The target is the eumetazoan protein C2orf76, or possibly one domain of it: MATDERRDGLTVTVRLIRSFEHKNLKNVVFHKVDPDTTVETFMDRVRKDIQTRPGLPPPFRKHAYDAMKLEFKAHGNKTNNPVINTGDDDKLMLKPGSTLRESGVENETEISFFKREEYDNFVENPVTRW

Our starting design is a minibinder of 82 residues: SSALESFLRYMNDLADLGGAKRLKREVKKFEKKAKGMSKKEQAIAMVNFANDNWKEIGKIGKKYKGLSEDELYELIERIINQ

The predicted pose of the binder on its target:
């Protein structure tokens, strides 16, 4: 009987990665996220929200984020880990057209949001980032 | 470095313009930390400093210099990348 109906939706932390080179990221929290929304719709919501979010430096508002990847859940694995998980893309990269639920997004999930081209370059050449 | 010196001067000037004692203290702490870094590390640290203090920096630039946040950030980036 403890099966949840998420009446208030999920709380999700989005890690906006502006630059892998400069380790330049900002966390933005989203409340009341419908897990049955699509990844594409959620990306649009994030892009729209950050246009007006207070205290967010301008480069984070205009970056062409186009990929999301699951990170570690916030409440249990916080070990001051600054590194994006570069493994398991086939499991952790969120797929266009899938719902957040189908993608494995749960309450308090952390999701990295970045430009795929920059991620791919980082995976190939992590020490050569300028 | 030249970039670090220019950045520190600019941040101090902003803090003075805004009467921002907290920002002034943060600039002093940053200066001590950054002087021991390589140029590459300094560039990363300067970007992070601007981002971490952006709410205060952006307000001062708008109020006292009439700069949009976009204009101010571009100016700071030019300083960092010189």

Let's get to know the site. The target offers a proline-rich stretch, with P54, G55, L56 and P57 in a loop and P58, P59, F60, R61 and K62 in a helix. Alongside come its strand residues R18, K23, N24 and K26, and its loop residues H22 and W130.

The binder meets this surface with helices 3 and 4. From helix 3, I44 rests against the target's H22, N51 makes a backbone hydrogen bond with K26 and touches P57, and W54 lies on P57 and P58. From helix 4, E69 and D70 form salt bridges with the target's R61 and K62, respectively, while Y73 covers P58 and P59.

Every structure and outcome here comes from comparing computed interfaces, and nothing is measured. Each round makes one change to the best design so far, which we'll call the current lead.

## Round 1: K40E

Predicted binding of the target deteriorates after K40E. The binder's K40, in helix 3, has no steady contact with the target, and with glutamate there the complex has no reliable pose. The charge reversal may be unwelcome, but we have no lost contact to point to. We keep the starting design.

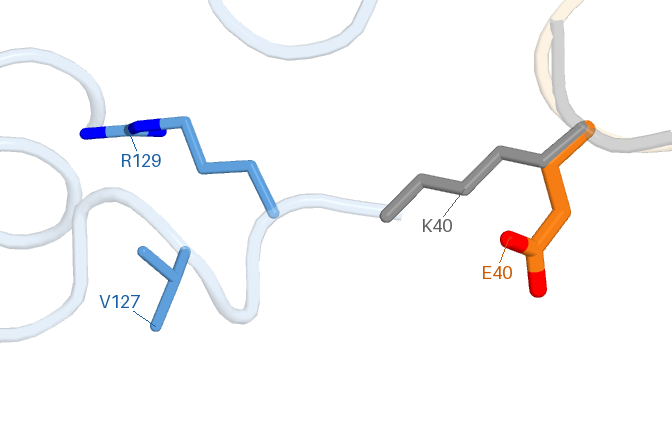
K40E, laid onto the earlier design's pose near the target's V127 and R129, with the old side chain gray, the new one orange and target residues blue. In every panel, a dashed line is a polar contact in that particular model; the text goes by what most predictions agree on, which may be fewer bonds.

## Round 2: G61A

When G61A is introduced, the modelled complex is weaker. This helix 3 glycine makes no lasting contact with the target either, and the alanine variant cannot be placed with confidence. An added methyl group could disturb the binder's own packing, though the contacts offer no explanation. Glycine stays.

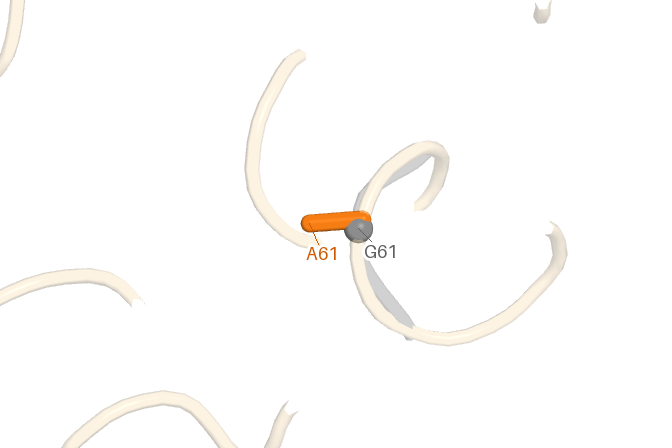
G61A, laid onto the earlier design's pose, with no target residue close enough to be drawn.

## Round 3: N51D

On the matter of N51D, predicted binding improves greatly. Aspartate is nearly the same shape as asparagine, and this helix 3 position keeps both its backbone hydrogen bond with the target's K26 and its contact with P57. What's new is a negative charge, which forms a salt bridge with the target's R18. The side chain also reaches F60.

Look around it, too. The binder's Y73 now hydrogen bonds to that same R18, and its N48 to the target's N24. Plausibly, the charge pair anchors a wider polar network. N51D goes into the current lead.

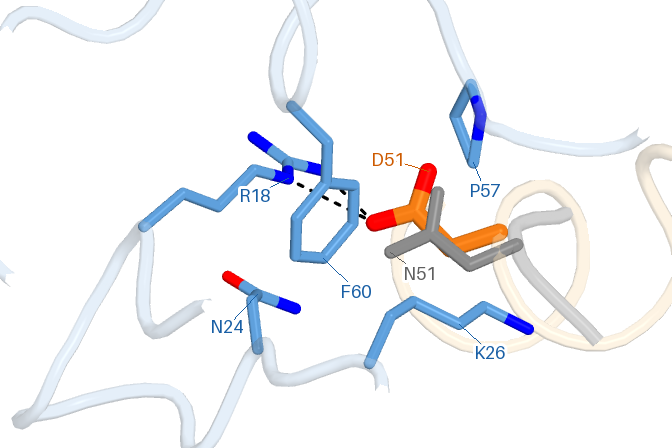
N51D with the target's R18, N24, K26, P57 and F60.

## Round 4: K40E

Given K40E, this time alongside D51, the model would expect diminished binding. Neither lysine nor glutamate holds a steady contact with the target, so the cause remains unclear. The target's site carries several positive charges, yet adding an acid to the binder evidently doesn't help just anywhere. We keep K40.

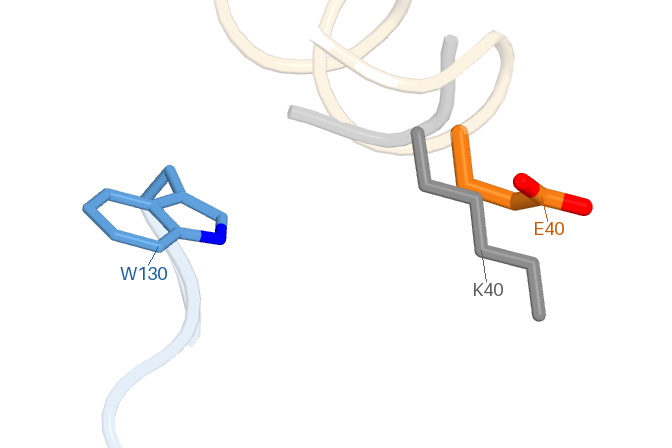
K40E with the target's W130.

## Round 5: E69K

What E69K does, basically, is reduce predicted binding sharply. In helix 4, the binder's E69 pairs with the target's R61. Lysine gives up that salt bridge and only grazes P58. It also brings a positive charge close to the arginine, so repulsion is a reasonable suspect. The current lead stands.

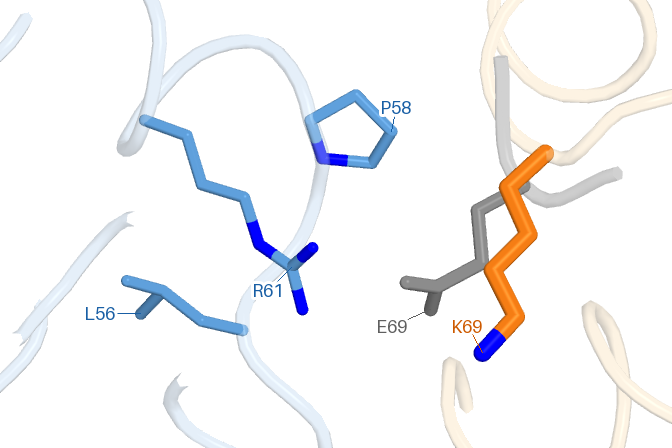
E69K with the target's L56, P58 and R61.

## Round 6: K55M

Here's the takeaway for K55M: computed binding improves. The binder's K55, in helix 3, leans on the target's G55. Methionine keeps that contact and adds the target's P54. Both side chains are long and flexible, but methionine has a nonpolar end, which probably sits more comfortably against a proline ring than a charged amine does. We carry K55M forward with N51D.

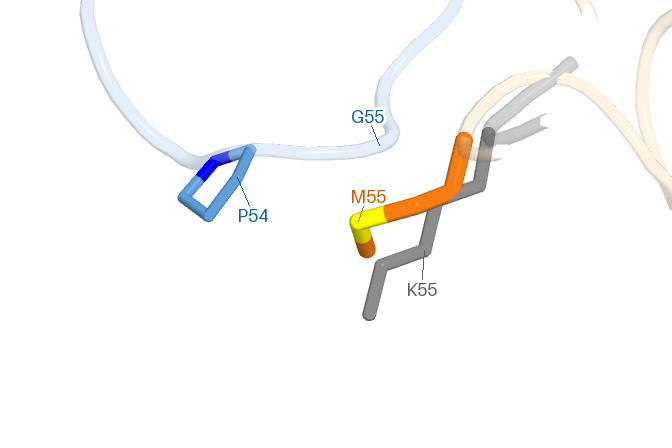
K55M with the target's P54 and G55.

## Round 7: Y73F

Modelled binding deteriorates badly after Y73F. In the current lead, this helix 4 tyrosine spreads its ring over the target's P57, P58 and P59 and hydrogen bonds to R18. Phenylalanine lacks only the hydroxyl, yet the prediction no longer settles on a trustworthy pose. That suggests the bond to R18 matters, although we can't see which contacts would survive. Tyrosine stays.

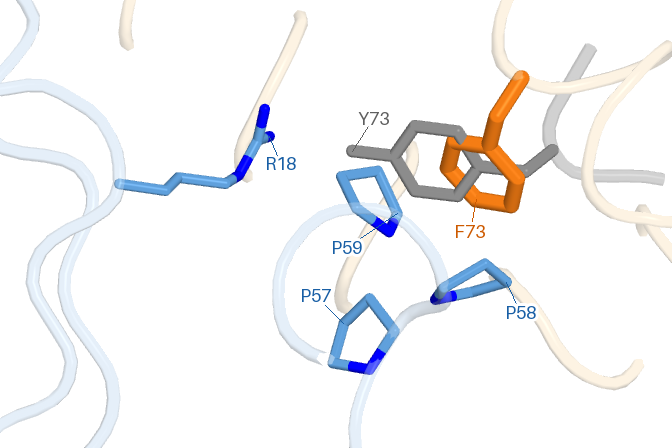
Y73F with the target's R18, P57, P58 and P59.

## Round 8: D51L

When D51L is introduced, the predicted complex is much weaker. The binder's aspartate provides the salt bridge to the target's R18, along with its contacts to K26 and P57. Leucine is similarly branched but has no charge to offer the arginine, which is the likely trouble. The variant's placement is too uncertain to say more, and we keep D51.

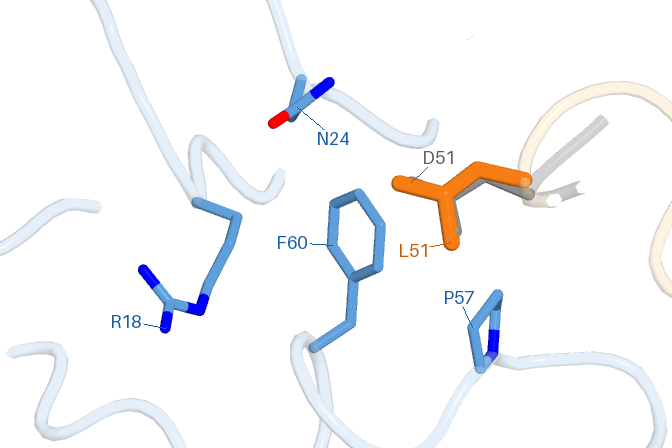
D51L with the target's R18, N24, P57 and F60.

## Round 9: Y73E

On the matter of Y73E, predicted binding suffers heavily. You might imagine glutamate pairing with the target's R18, but no such bridge appears. It still touches P58 and P59, while losing P57 and tyrosine's hydrogen bond to R18.

Put that beside the phenylalanine result. Neither a bare ring nor an acid fills the role, so this position seems to need a broad face for the prolines together with a polar tip that reaches the arginine. Y73 remains.

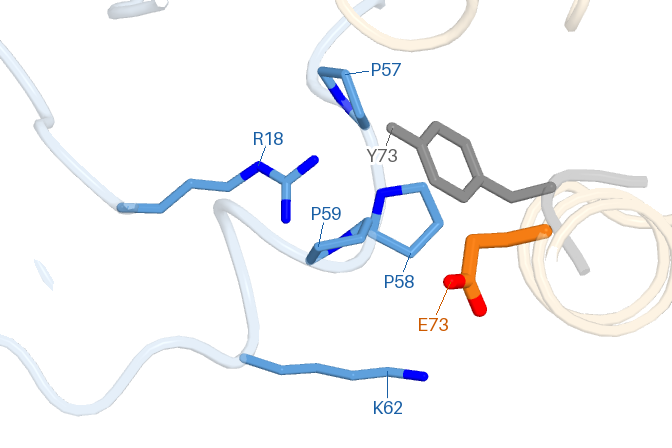
Y73E with the target's R18, P57, P58, P59 and K62.

## Round 10: E69D

Given E69D, the model would expect essentially unaltered binding. The shorter aspartate rests on the target's P58 and no longer bridges to R61, so that salt bridge appears dispensable. This sharpens our reading of E69K: the penalty there probably owes more to introducing a positive charge than to losing the pair. With nothing gained, we keep E69.

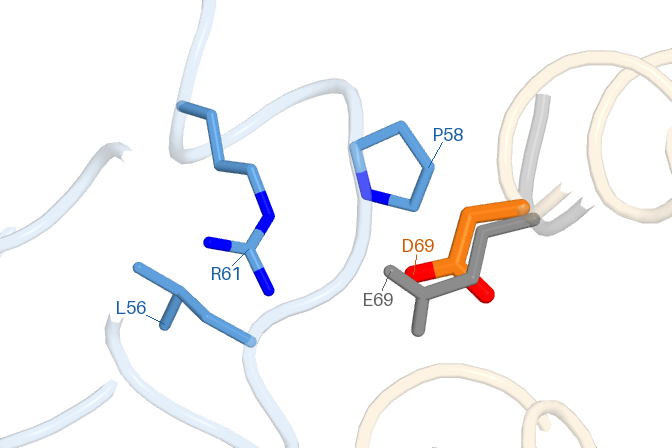
E69D with the target's L56, P58 and R61.

## Round 11: W54F

What W54F does, basically, is cut predicted binding substantially. The binder's W54, in helix 3, lies along the target's L56, P57 and P58. Phenylalanine touches these same residues and G55 as well, so the identity of its neighbours doesn't explain the drop. Perhaps tryptophan's larger double ring covers the prolines more fully. We retain W54.

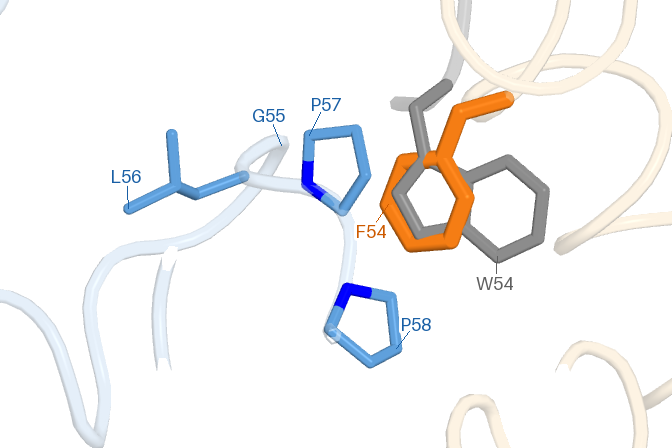
W54F with the target's G55, L56, P57 and P58.

## Round 12: N48H

Here's the takeaway for N48H: modelled binding improves. The binder's N48, in helix 3, hydrogen bonds to the target's N24. Histidine preserves that link, adds hydrogen bonds to the backbone of H22 and K23, and nestles against K23. Its ring can both donate and accept hydrogen bonds and offers a flat surface, which seems to suit this junction of loop and strand. The current lead now carries N48H, N51D and K55M.

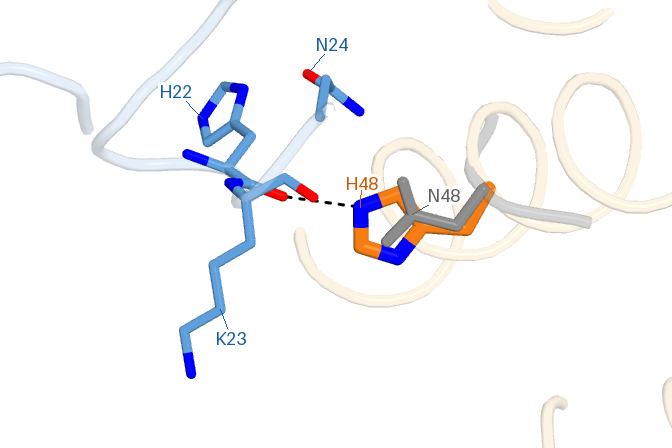
N48H with the target's H22, K23 and N24.

## Round 13: D51L

Predicted binding deteriorates steeply after D51L, now made with H48 in place. Aspartate here bridges to the target's R18, bonds with K26 and touches P57 and F60. With leucine, there is again no dependable pose. The histidine's extra bonds apparently cannot make up for losing the aspartate, so the current lead is unchanged.

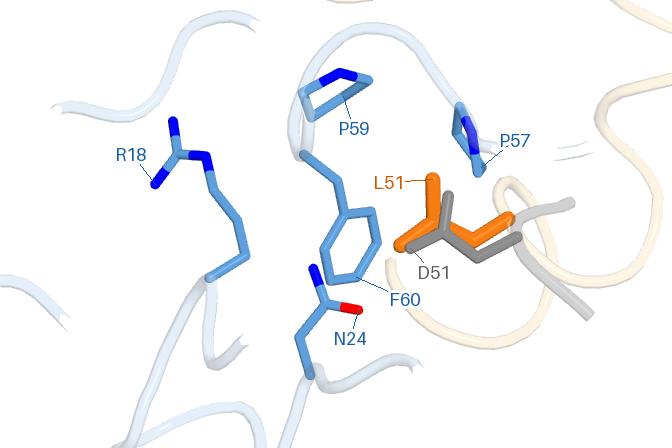
D51L with the target's R18, N24, P57, P59 and F60.

## Round 14: D51W

When D51W is introduced, the computed complex is far weaker. Tryptophan keeps the backbone hydrogen bond with the target's K26 and presses against R18, N24, P57, P59 and F60, but the salt bridge is gone.

The effects spread through the binder. Y73 loses its hydrogen bond to R18, and H48 loses its bonds to the backbone of H22 and K23, leaning on H22 and N24 instead. D70 does gain a salt bridge with the target's R61. Even so, broader contact seems a poor trade for the polar network, and D51 stays.

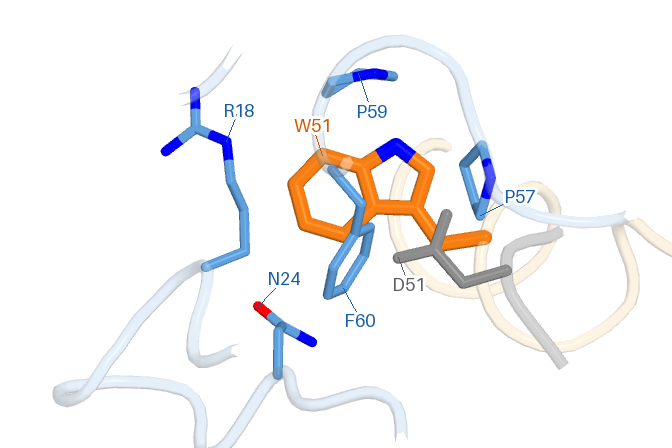
D51W with the target's R18, N24, P57, P59 and F60.

## Round 15: D51N

On the matter of D51N, predicted binding suffers severely. The restored asparagine hydrogen bonds to the target's N24 and touches P57, but loses the links to R18, K26 and F60. The whole pose shifts. The binder's V47 settles against H22 and N24, while H48 lets go of N24, W54 of G55, and M55 of P54.

Leucine, tryptophan and asparagine differ widely in size and polarity, but all lack the negative charge. Asparagine, so close in shape, is our best evidence that the charge is what counts. We keep D51.

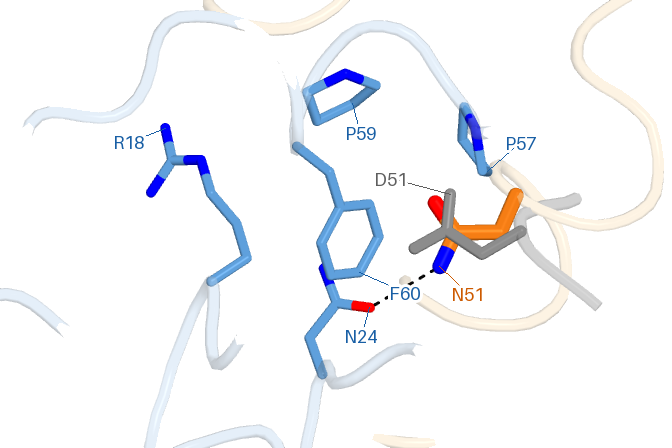
D51N with the target's R18, N24, P57, P59 and F60.

## Round 16: V47I

Given V47I, the model would expect binding to stay about the same. This helix 3 valine only brushes the target's R18 and N24, and isoleucine does likewise. The extra carbon seems to find nothing useful to fill. The current lead keeps V47.

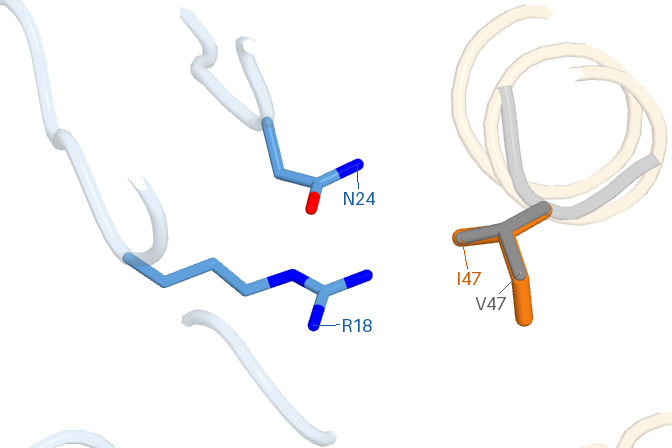
V47I with the target's R18 and N24.

## Round 17: I44D

What I44D does, basically, is leave predicted binding much as it was. The binder's I44, in helix 3, sits against the target's H22. Aspartate maintains the contact and adds a hydrogen bond to it. That bond may simply offset the loss of nonpolar surface and the cost of stripping water from a charge. I44 stays.

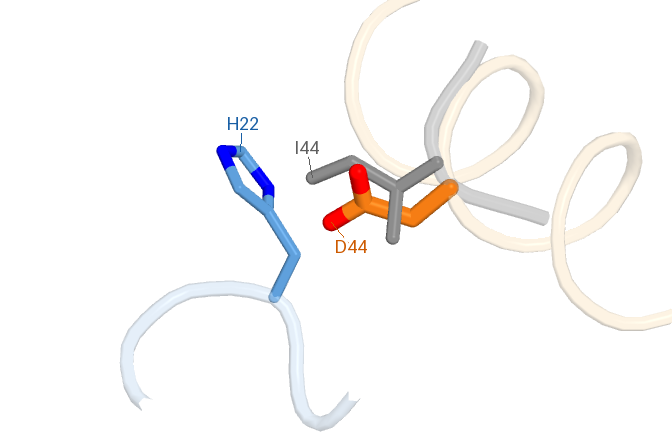
I44D with the target's H22.

## The design we arrive at

The best design overall carries N48H, N51D and K55M: SSALESFLRYMNDLADLGGAKRLKREVKKFEKKAKGMSKKEQAIAMVHFADDNWMEIGKIGKKYKGLSEDELYELIERIINQ

It is predicted to bind far better than the starting design, and its modelled interface is a confident one. N51D makes the largest step, with K55M and N48H each adding to it.

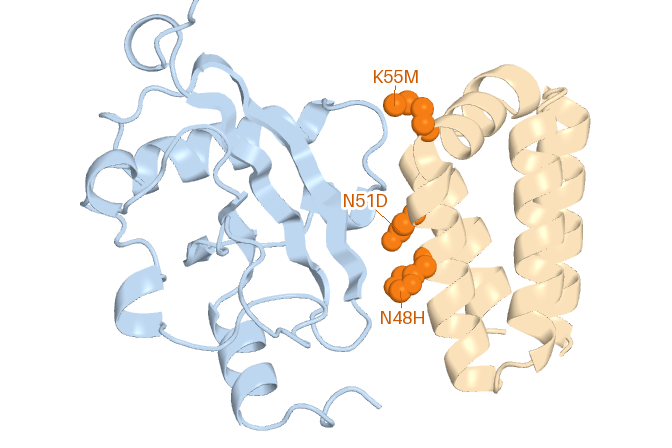
The whole final complex, with the target pale blue, the binder pale orange and the side chains that differ from the start as orange spheres.

## What this target wants

The predictions favor a binder that engages the target's R18 from both helices, with a salt bridge from aspartate at position 51 and a hydrogen bond from tyrosine at 73. Along the target's proline-rich stretch, they favor broad rings and nonpolar surface: that same tyrosine, tryptophan at 54 and methionine at 55. Against the target's H22, K23 and N24, they prefer histidine to asparagine at 48.

Other binder positions allow some freedom. Position 69 takes either acid near the target's R61, 47 takes valine or isoleucine, and 44 takes isoleucine or aspartate. The binder's D70 pairs with the target's K62, though no round tests its contribution.

The predictions argue against removing the charge at 51, replacing Y73 with phenylalanine or glutamate, shrinking W54 to phenylalanine, or putting lysine at 69. For less clear reasons, they also favor keeping the binder's G61 and its K40, which rests on the target's W130 in the final model.